The target is a DUF1330 domain-containing protein from Pseudomonadota. The site is a largely nonpolar helical stretch, together with the neighboring loops and strand edges. The binder is an antibody Fv.

Target sequence: MPKAYWIARVNVSDPQAYAGYMALGPAALIAGGGTLLSRGGRSVALEGPEPSERTVVIEFPSMEAAQACHDSPAYRAAREKRHGAAEVEILIVEGLD

Starting design: VH: QVQLVQSGAEVKKPGSSVKVSCKASGGLSKNAFNSWVRQAPGQGLEWMGWILLILRMENYAQKFQGRVIITADESSNTAYMELNSLKSEDTAVYYCAKWEVEVPEEEEELDDEDRDIWGQGTMVTVSS VL: DIVLTQTPLSLPVSLGDQASISCRSSQSVVGSNGETRFHWYLQKPGQSPKLLIYKVSNRASGVPDRFSGSGSGTDFTLKISRVEAEDLGVYFCSQDGKGSETTFGAGTKLELK

Predicted complex (target, then binder):
């Protein structure tokens, strides 16, 4: 089965509240089968608009695993902690092979 | 327990820079603001900025934007504050502080004894 | 910027007196998660500041129960029911409300007389 890549772009408006998400979010993603490839690492816009403040890249064993993780009770609990604290865009994309 | 130990007093000329260190004996906390506050002689407290390692994020007071750089070296458990283009008005005691980030409900059952920890302060004198 | 206006700036007391210090915020200090991020610090002579009260009314570890904080909206109060000698110093209100910036009030010097 092809891998899947969860790509998040995050602009934090309330760092204190968003740090609460960081206490739960990564654990929920790992429990759902995610492997963190990049988490808020340095980013550079080569073409197009400036990158978001944070970019997160996570590898999952499949598209279905990534979707199931996003819908899991553990991730939903983590997601509540970031409500109102950041602008978050998440997509998942199927990889090659 | 965690202690914050700051570098010694400095005397500087106008136009120069100062870099104050803050070593955390228990290691730099990723879940805390590593904050910098100054106090001019006989004056109140003035927040300068912080670094928050769990988010790899820095934030600076507008007054200091462009003059202050806050960094951390996790390998030496040391945070730094660098203030550039010094003026006589920058004569102050500079404090580093660790301010705990509020953790979710299940984490609030933890010991809350060290919600804030301050360094001893570093006197920086800018003489013309 | 959120401005904290602290009154009085000087508060002379006798030991055993009740003391009351006010702080008003120019705007809301409620964070995105609904917390009221308003705090009190004490700086004793020759010492670093120390957290006294956090999030309006919670006493920090080791703070005696003669200290109490209260407030709602933009108006906040610190009370000391019976002033003791170790309470002398400068009291600062502080906020880190909706933004990531922290501001302090100008301070209230609690002193004998």
């Amino acid at each position: 089965m092809p891998k899947a890549y969860w790509i998040a772009r995050v602009n934090v408006s309330d760092p204190q509240a968003y740090a609460g998400y960081m206490a739960l979010g990564p654990a929920a993603l790992i429990a759902g089968g995610g492997t963190l490839l990049s988490r808020g690492g340095r980013s550079v816009a080569l073409e197009g608009p400036e990158p978001s403040e944070r970019t997160v890249v996570i590898e999952f064993p499949s598209m279905e695993a990534a979707q199931a993780c996003h819908d899991s009770p553990a991730y939903r609990a983590a997601r509540e902690k970031r409500h109102g604290a950041a602008e978050v865009e998440i997509l998942i994309v199927e990889g090659l092979d | 327990q965690v202690q914050l130990v700051q570098s010694g007093a400095e005397v500087k000329k106008p136009g120069s820079s100062v870099k104050v260190s803050c070593k955390a004996s228990g290691g730099l906390s990723k879940n805390a603001f590593n904050s910098w506050v100054r106090q001019a002689p006989g004056q109140g407290l003035e927040w300068m900025g912080w670094i928050l390692l769990i988010l790899r994020m820095e934030n600076y007071a507008q007054k200091f934007q462009g003059r202050v750089i806050i960094t951390a070296d996790e390998s030496s458990n040391t945070a730094y504050m660098e203030l550039n283009s010094l003026k006589s008005e920058d004569t102050a005691v500079y404090y580093c502080a660790k301010w705990e980030v509020e953790v979710p409900e299940e984490e609030e059952e933890l010991d809350d004894e060290d919600r804030d920890i301050w360094g001893q302060g570093t006197m920086v004198t800018v003489s013309s | 910027d959120i401005v904290l206006t602290q009154t009085p700036l000087s508060l002379p007391v006798s030991l055993g007196d009740q003391a009351s210090i006010s702080c008003r915020s120019s705007q809301s200090v409620v964070g995105s998660n609904g917390e009221t991020r308003f705090h009190w610090y004490l700086q004793k002579p020759g010492q670093s500041p120390k957290l006294l009260i956090y999030k309006v009314s919670n006493r920090a570890s080791g703070v005696p129960d003669r200290f109490s904080g209260s407030g709602s909206g933009t108006d906040f109060t610190l009370k000391i029911s019976r002033v003791e000698a170790e309470d002398l110093g400068v009291y600062f209100c502080s906020q880190d409300g909706k933004g990531s910036e922290t501001t302090f009030g100008a301070g209230t010097k609690l002193e004998l007389k």

All structures and binding effects here are computed, and none is measured. Numbering runs sequentially along each chain. Antibody residues are marked heavy or light, and unmarked residues are the target's. At the start, heavy CDR-H2 covers Pro15, Tyr18 and Met22, CDR-H3 lies farther along the helix, and light CDR-L1 meets Asp14. Each trial modifies the current lead and is compared with it.

Is changing heavy arginine 56 to leucine and light arginine 37 to tyrosine likely to hurt the interaction? Heavy Arg56 grazes Arg39, Gly40 and Gly41, while light Arg37 forms a salt bridge with Asp14 and leans on Gln16.

Yes, predicted binding weakens. Heavy Leu56 remains peripheral, and light Tyr37 keeps Gln16 but cannot pair its way into a salt bridge with Asp14. The lost charge is a plausible cause, though two substitutions are involved.

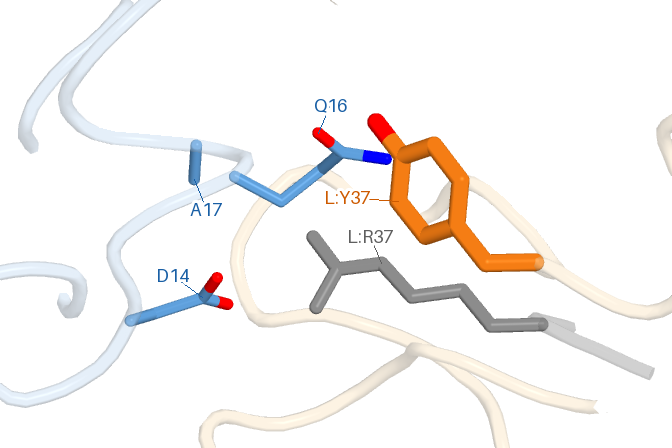
Light arginine 37 to tyrosine near Asp14 and Gln16, with the old side chain gray, the new one orange and target residues blue. In every panel, a dashed line is a polar contact in that particular model; only those that persist from model to model count as bonds in the text.

Is a variant with heavy phenylalanine 33 to isoleucine, leucine 55 to phenylalanine and arginine 56 to asparagine better, worse or tied? Heavy Phe33 touches Gln16, and heavy Arg56 skims the edge of the site. Heavy Leu55 nestles among Pro15, Tyr18, Met22 and Arg54, hydrogen bonding to the last through its backbone.

It is predicted to be worse. The complex cannot be modelled reliably, so the new contacts are unknown. A ring may crowd the leucine's niche, but that is conjecture.

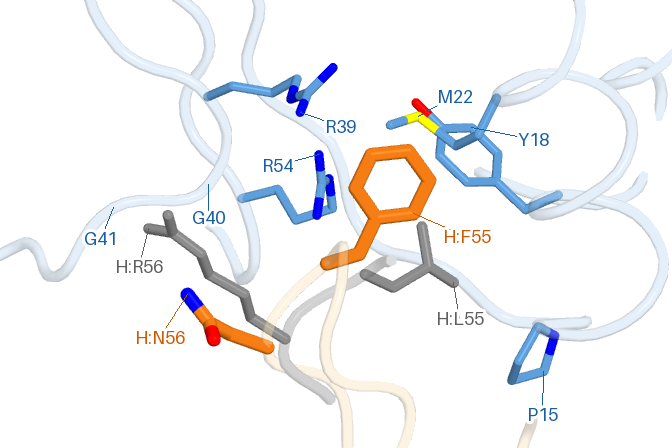
Heavy leucine 55 to phenylalanine and arginine 56 to asparagine, laid onto the earlier design's pose near Tyr18, Met22, Arg39 and Arg54.

Does light arginine 37 to phenylalanine, replacing the partner of Asp14 and Gln16, improve recognition?

No, predicted recognition is far worse, and no dependable binding arrangement emerges. This substitution stands alone, so the arginine matters, probably because a neutral ring cannot balance the charge of Asp14.

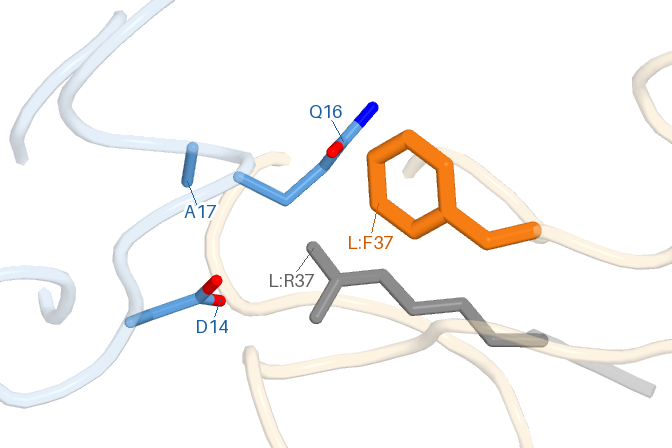
Light arginine 37 to phenylalanine beside Asp14, Gln16 and Ala17.

Would light glycine 99 to serine, at a CDR-L3 position with no lasting target contact, harm binding?

No, it should help, and the variant becomes the current lead. The serine only brushes Ser13 and Pro15, but light Ser100 gains a hydrogen bond to Gln16 and heavy Phe33 reaches Pro15. Replacing a flexible glycine may steady the loop and position its neighbors.

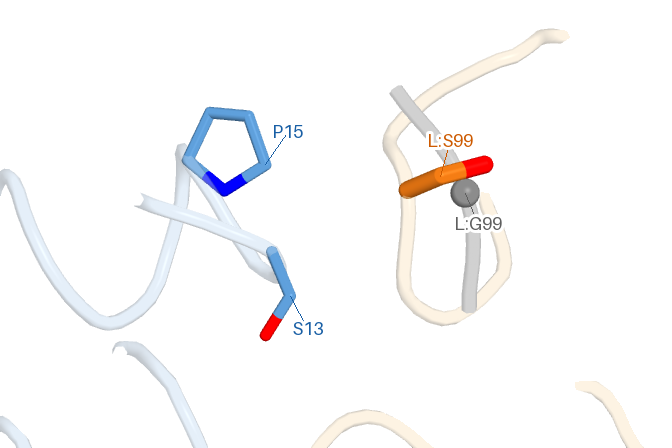
Light glycine 99 to serine near Ser13 and Pro15.

Where do heavy phenylalanine 33 to leucine and light serine 32 to arginine rank against the current lead? Heavy Phe33 covers Pro15 and Gln16. Light Ser32 touches Gly84 and hydrogen bonds to Asp14 through both side chain and backbone.

They are predicted to be far worse. Heavy Leu33 misses Pro15, and light Arg32 reaches Ser13 but keeps only the backbone bond to Asp14, forming no salt bridge. Light Ser100 also loses its bond to Gln16. The arginine may be too long here, though either substitution could contribute.

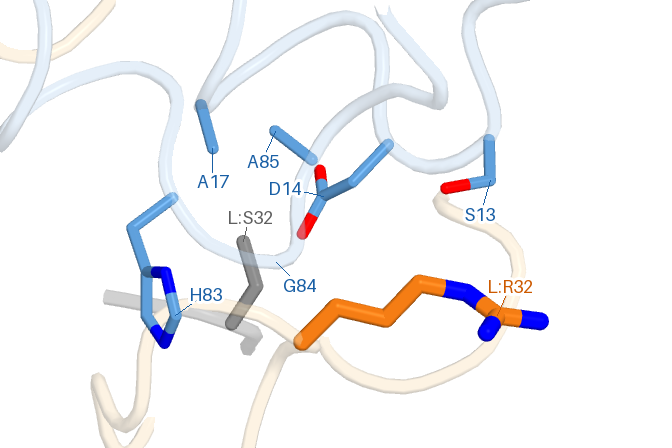
Light serine 32 to arginine near Ser13, Asp14 and Gly84.

Is the target recognized better with light arginine 37 to valine, again replacing the residue that pairs with Asp14 and touches Gln16?

No, computed recognition drops sharply. Valine loses the salt bridge and hardly reaches Gln16, and neighboring contacts with Pro15 and Gln16 fade. Small and aromatic replacements both fare poorly, suggesting that the position needs reach and positive charge.

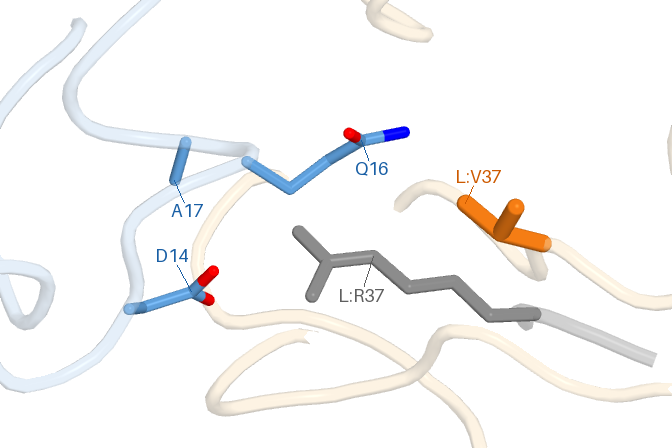
Light arginine 37 to valine beside Asp14 and Gln16.

Are light lysine 98 to glutamine and serine 100 to valine likely to weaken the interaction? Light Lys98 rests against Asp14, and light Ser100 hydrogen bonds to Gln16.

Yes, they probably do. The glutamine loses touch with the target, while the valine meets Pro15 but has no hydroxyl for Gln16. Heavy Phe33 also slips off Pro15. The new nonpolar contact apparently cannot repay these losses.

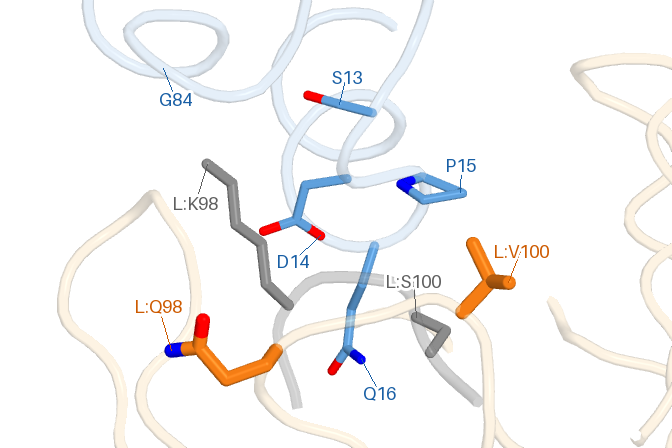
Light lysine 98 to glutamine and serine 100 to valine near Asp14, Pro15 and Gln16.

Do heavy phenylalanine 33 to asparagine, heavy arginine 56 to valine and light serine 100 to aspartate come out ahead, behind or level? In the current lead, these positions respectively cover Pro15 and Gln16, hydrogen bond to the Gly40 backbone, and hydrogen bond to Gln16.

They are predicted to fall far behind. None of the new residues holds a stable contact. Lost cover over Pro15 and an added negative charge near Asp14 are both possible causes.

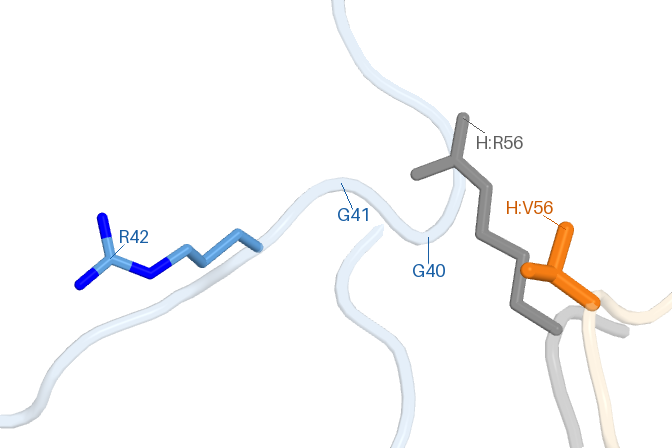
Heavy arginine 56 to valine near Gly40, Gly41 and Arg42.

Does recognition benefit from heavy tryptophan 50 to tyrosine with light serine 32 to arginine? Heavy Trp50 lies against Pro15, and light Ser32 engages Asp14 and Gly84.

No, it is predicted to be much poorer. The smaller ring scarcely meets Pro15, and the arginine again gives up the side-chain bond to Asp14. Light Arg32 has now appeared in two large declines, making it suspect, although it is never tested alone.

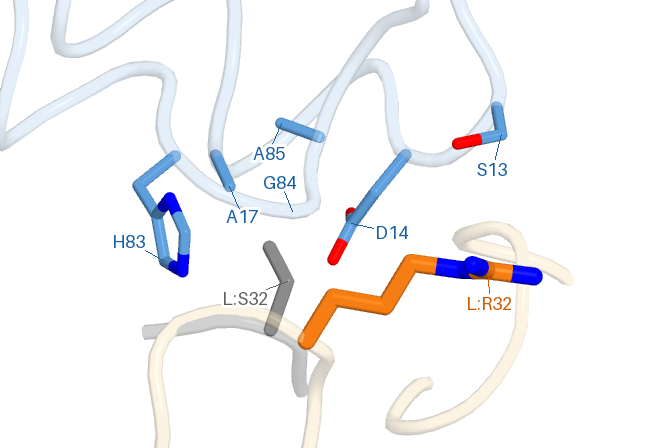
Light serine 32 to arginine near Asp14, His83 and Gly84.

Would light lysine 98 to arginine, where the lysine lies against Asp14, damage the interaction?

No, predicted binding stays about the same, and the current lead stands. Arginine keeps Asp14 and adds a hydrogen bond to the Gly84 backbone without evident benefit. Either long, positive side chain seems to serve.

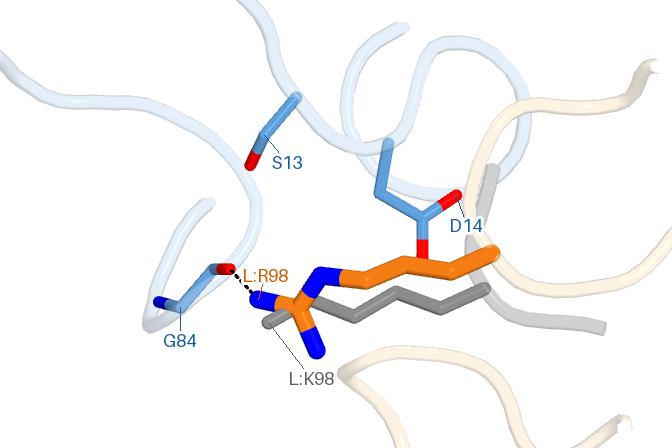
Light lysine 98 to arginine near Ser13, Asp14 and Gly84.

Is heavy leucine 52 to phenylalanine with heavy arginine 56 to aspartate a gain, a loss or a tie? The leucine just grazes Pro15, and the arginine bonds to the Gly40 backbone.

It is a predicted gain and becomes the current lead. Heavy Phe52 spreads over Pro15 and Ala19, while heavy Asp56 makes no lasting contact. The ring plausibly fills space above this nonpolar patch, though removing positive charge near the target's arginines could also help.

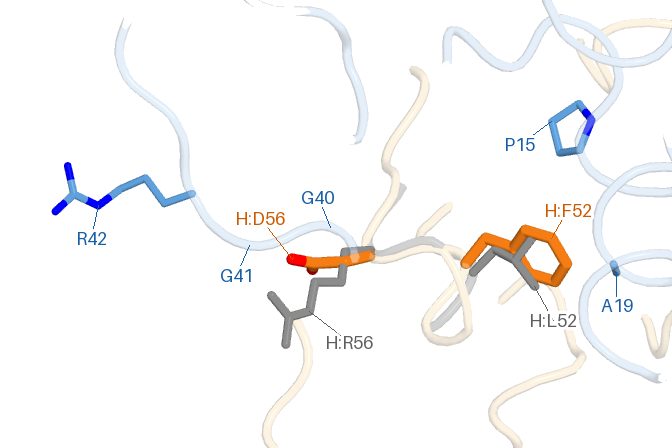
Heavy leucine 52 to phenylalanine and arginine 56 to aspartate, with Pro15, Ala19, Gly40 and Arg42.

Do heavy glutamate 105 to tyrosine and light aspartate 96 to leucine sharpen recognition? Heavy Glu105 rests on Leu24, and light Asp96 hydrogen bonds to Gln16.

No, modelled recognition worsens. Both new side chains only skim those partners, and light Ser100 loses its bond to Gln16 too. Stripping polar partners from this glutamine is a likely cost, as may be removing an acid near Lys81.

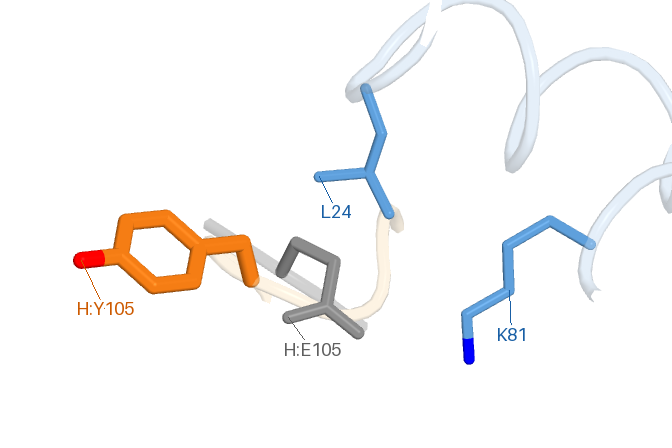
Heavy glutamate 105 to tyrosine beside Leu24 and Lys81.

Is binding likely to suffer from heavy valine 103 to isoleucine, light serine 32 to valine and light glutamate 101 to arginine? Heavy Val103 brushes Ala19 and Ala23, light Ser32 engages Asp14 and Gly84, and light Glu101 has no regular partner.

No, it should improve, and all three enter the current lead. Heavy Ile103 settles onto Ala19, as do heavy Ile54 and Leu55. Light Val32 keeps the backbone bond to Asp14 and adds Ala85, while light Arg101 stays clear of the target. Closer nonpolar packing may explain the gain, but no single substitution can claim it.

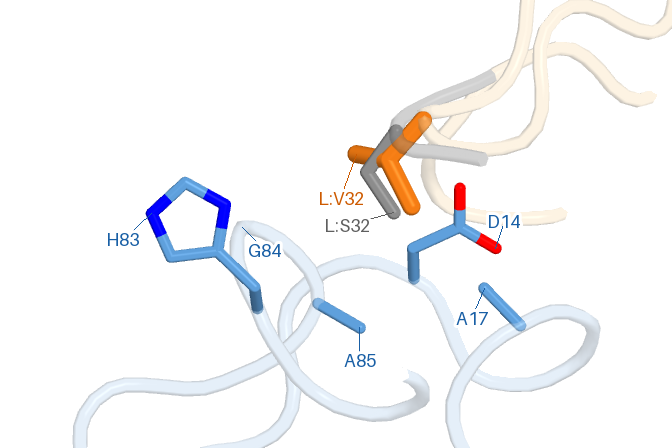
Light serine 32 to valine near Asp14, Gly84 and Ala85.

Are heavy phenylalanine 33 to isoleucine and light valine 32 to serine, taken together, better, worse or even? The phenylalanine covers Pro15 and Gln16, and the valine touches Asp14, Gly84 and Ala85.

They are predicted to be about even, and neither is kept. The isoleucine retains only Gln16, while the serine trades Ala85 for its former hydrogen bond to Asp14. Unless the effects cancel, both positions have some latitude.

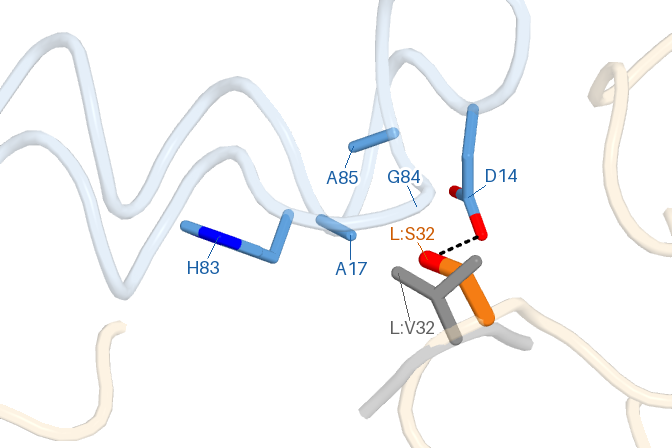
Light valine 32 to serine near Asp14, Gly84 and Ala85.

Does recognition improve with heavy isoleucine 54 to phenylalanine and light threonine 36 to isoleucine? Heavy Ile54 sits on Ala19 and Met22, while light Thr36 makes no sustained contact.

No, predicted recognition is essentially unchanged, so the current lead stays. The ring extends to Ala23, and light Ile36 remains out of contact. Isoleucine may already cover the useful surface at heavy position 54.

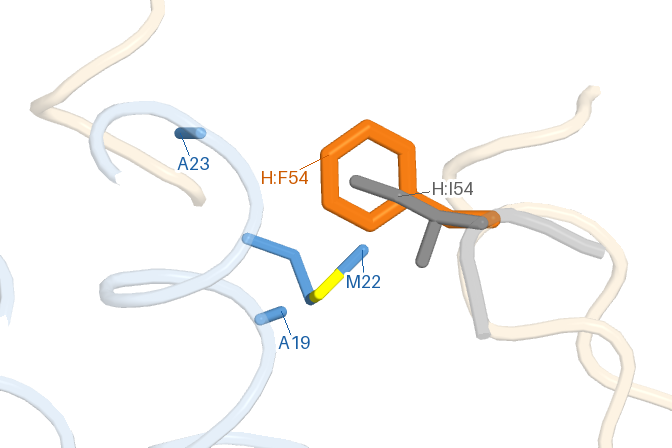
Heavy isoleucine 54 to phenylalanine near Ala19, Met22 and Ala23.

Might heavy asparagine 31 to threonine and glutamate 106 to leucine impair binding? The asparagine has no stable target contact, and the glutamate only just reaches Ala23.

No, they are expected to strengthen it, and both join the current lead. Heavy Leu106 lies against Ala23, while heavy Thr31 stays out of contact. Leucine suits an alanine's methyl group better than a carboxylate does, making it the likelier contributor.

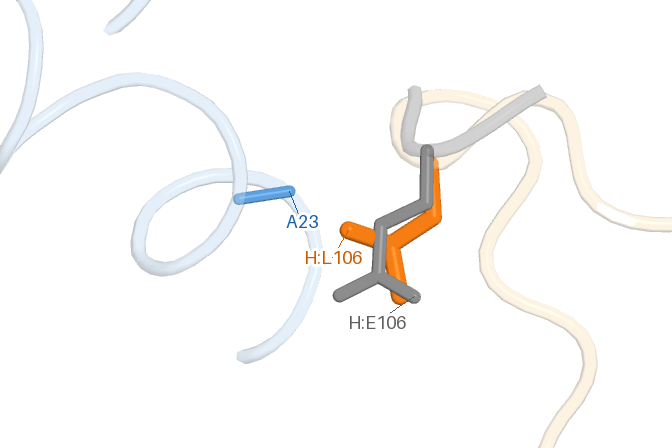
Heavy glutamate 106 to leucine beside Ala23.

Do heavy lysine 30 to serine, leucine 55 to valine and glutamate 107 to glycine win, lose or tie? Only the leucine holds the target steadily, touching Pro15, Tyr18, Ala19 and Met22 and bonding to Arg54 through its backbone.

They roughly tie in predicted binding and are not adopted. Valine keeps Tyr18, Ala19 and the backbone bond but loses Pro15 and Met22, and the other two positions still make no contact. Heavy Asp56 gains a backbone bond to Arg54, which may offset the thinner packing.

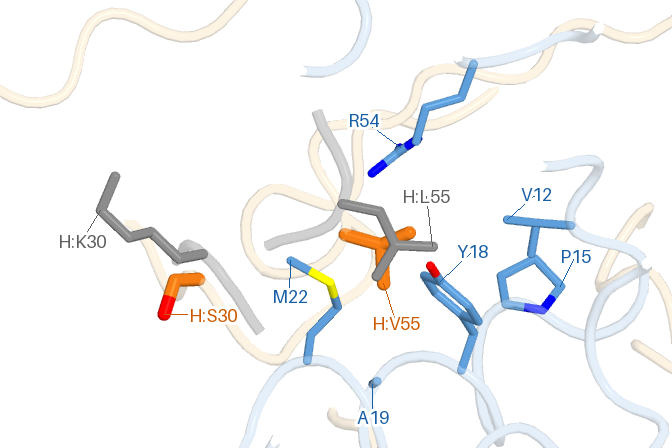
Heavy leucine 55 to valine and lysine 30 to serine, with Pro15, Tyr18, Met22 and Arg54.

The best design overall is the current lead, predicted to bind far better than the start, with a confidently modelled interface. It carries heavy Thr31, Phe52, Asp56, Ile103 and Leu106, and light Val32, Ser99 and Arg101.

Final design: VH: QVQLVQSGAEVKKPGSSVKVSCKASGGLSKTAFNSWVRQAPGQGLEWMGWIFLILDMENYAQKFQGRVIITADESSNTAYMELNSLKSEDTAVYYCAKWEVEIPELEEELDDEDRDIWGQGTMVTVSS VL: DIVLTQTPLSLPVSLGDQASISCRSSQSVVGVNGETRFHWYLQKPGQSPKLLIYKVSNRASGVPDRFSGSGSGTDFTLKISRVEAEDLGVYFCSQDGKSSRTTFGAGTKLELK

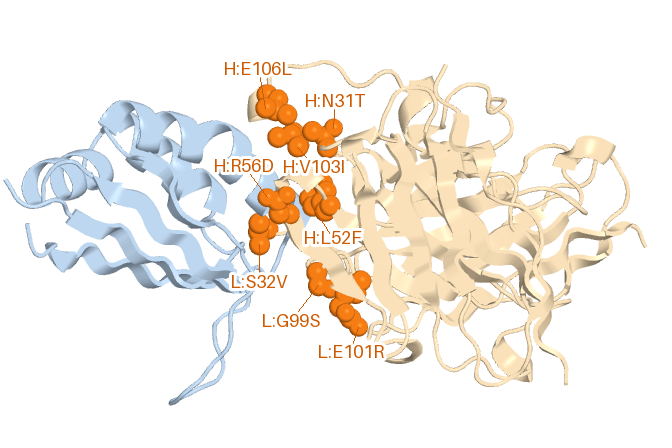
The whole final complex, with the target pale blue, the binder pale orange and side chains that differ from the start as orange spheres.

What does this target want from a binder? The predictions favor nonpolar cover along its helix: aromatic heavy Trp50 and Phe52 over Pro15, aliphatic heavy Leu55 by Tyr18 and Met22, heavy Ile103 on Ala19 and heavy Leu106 on Ala23. Heavy positions 33 and 54 appear to accept either phenylalanine or isoleucine.

They also favor matched polar partners, most clearly light Arg37 for Asp14, with lysine or arginine at light position 98 nearby. Light Asp96 and Ser100 hydrogen bond to Gln16, apparently helped by light Ser99, and heavy Glu105 forms a salt bridge with Lys81 in the final model. Light position 32 seems to suit a small residue such as serine or valine.

The predictions argue most firmly against replacing light Arg37 with a neutral side chain. From combined substitutions, they also caution against arginine at light position 32, shrinking heavy Trp50 and trading the polar partners of Gln16 for nonpolar ones.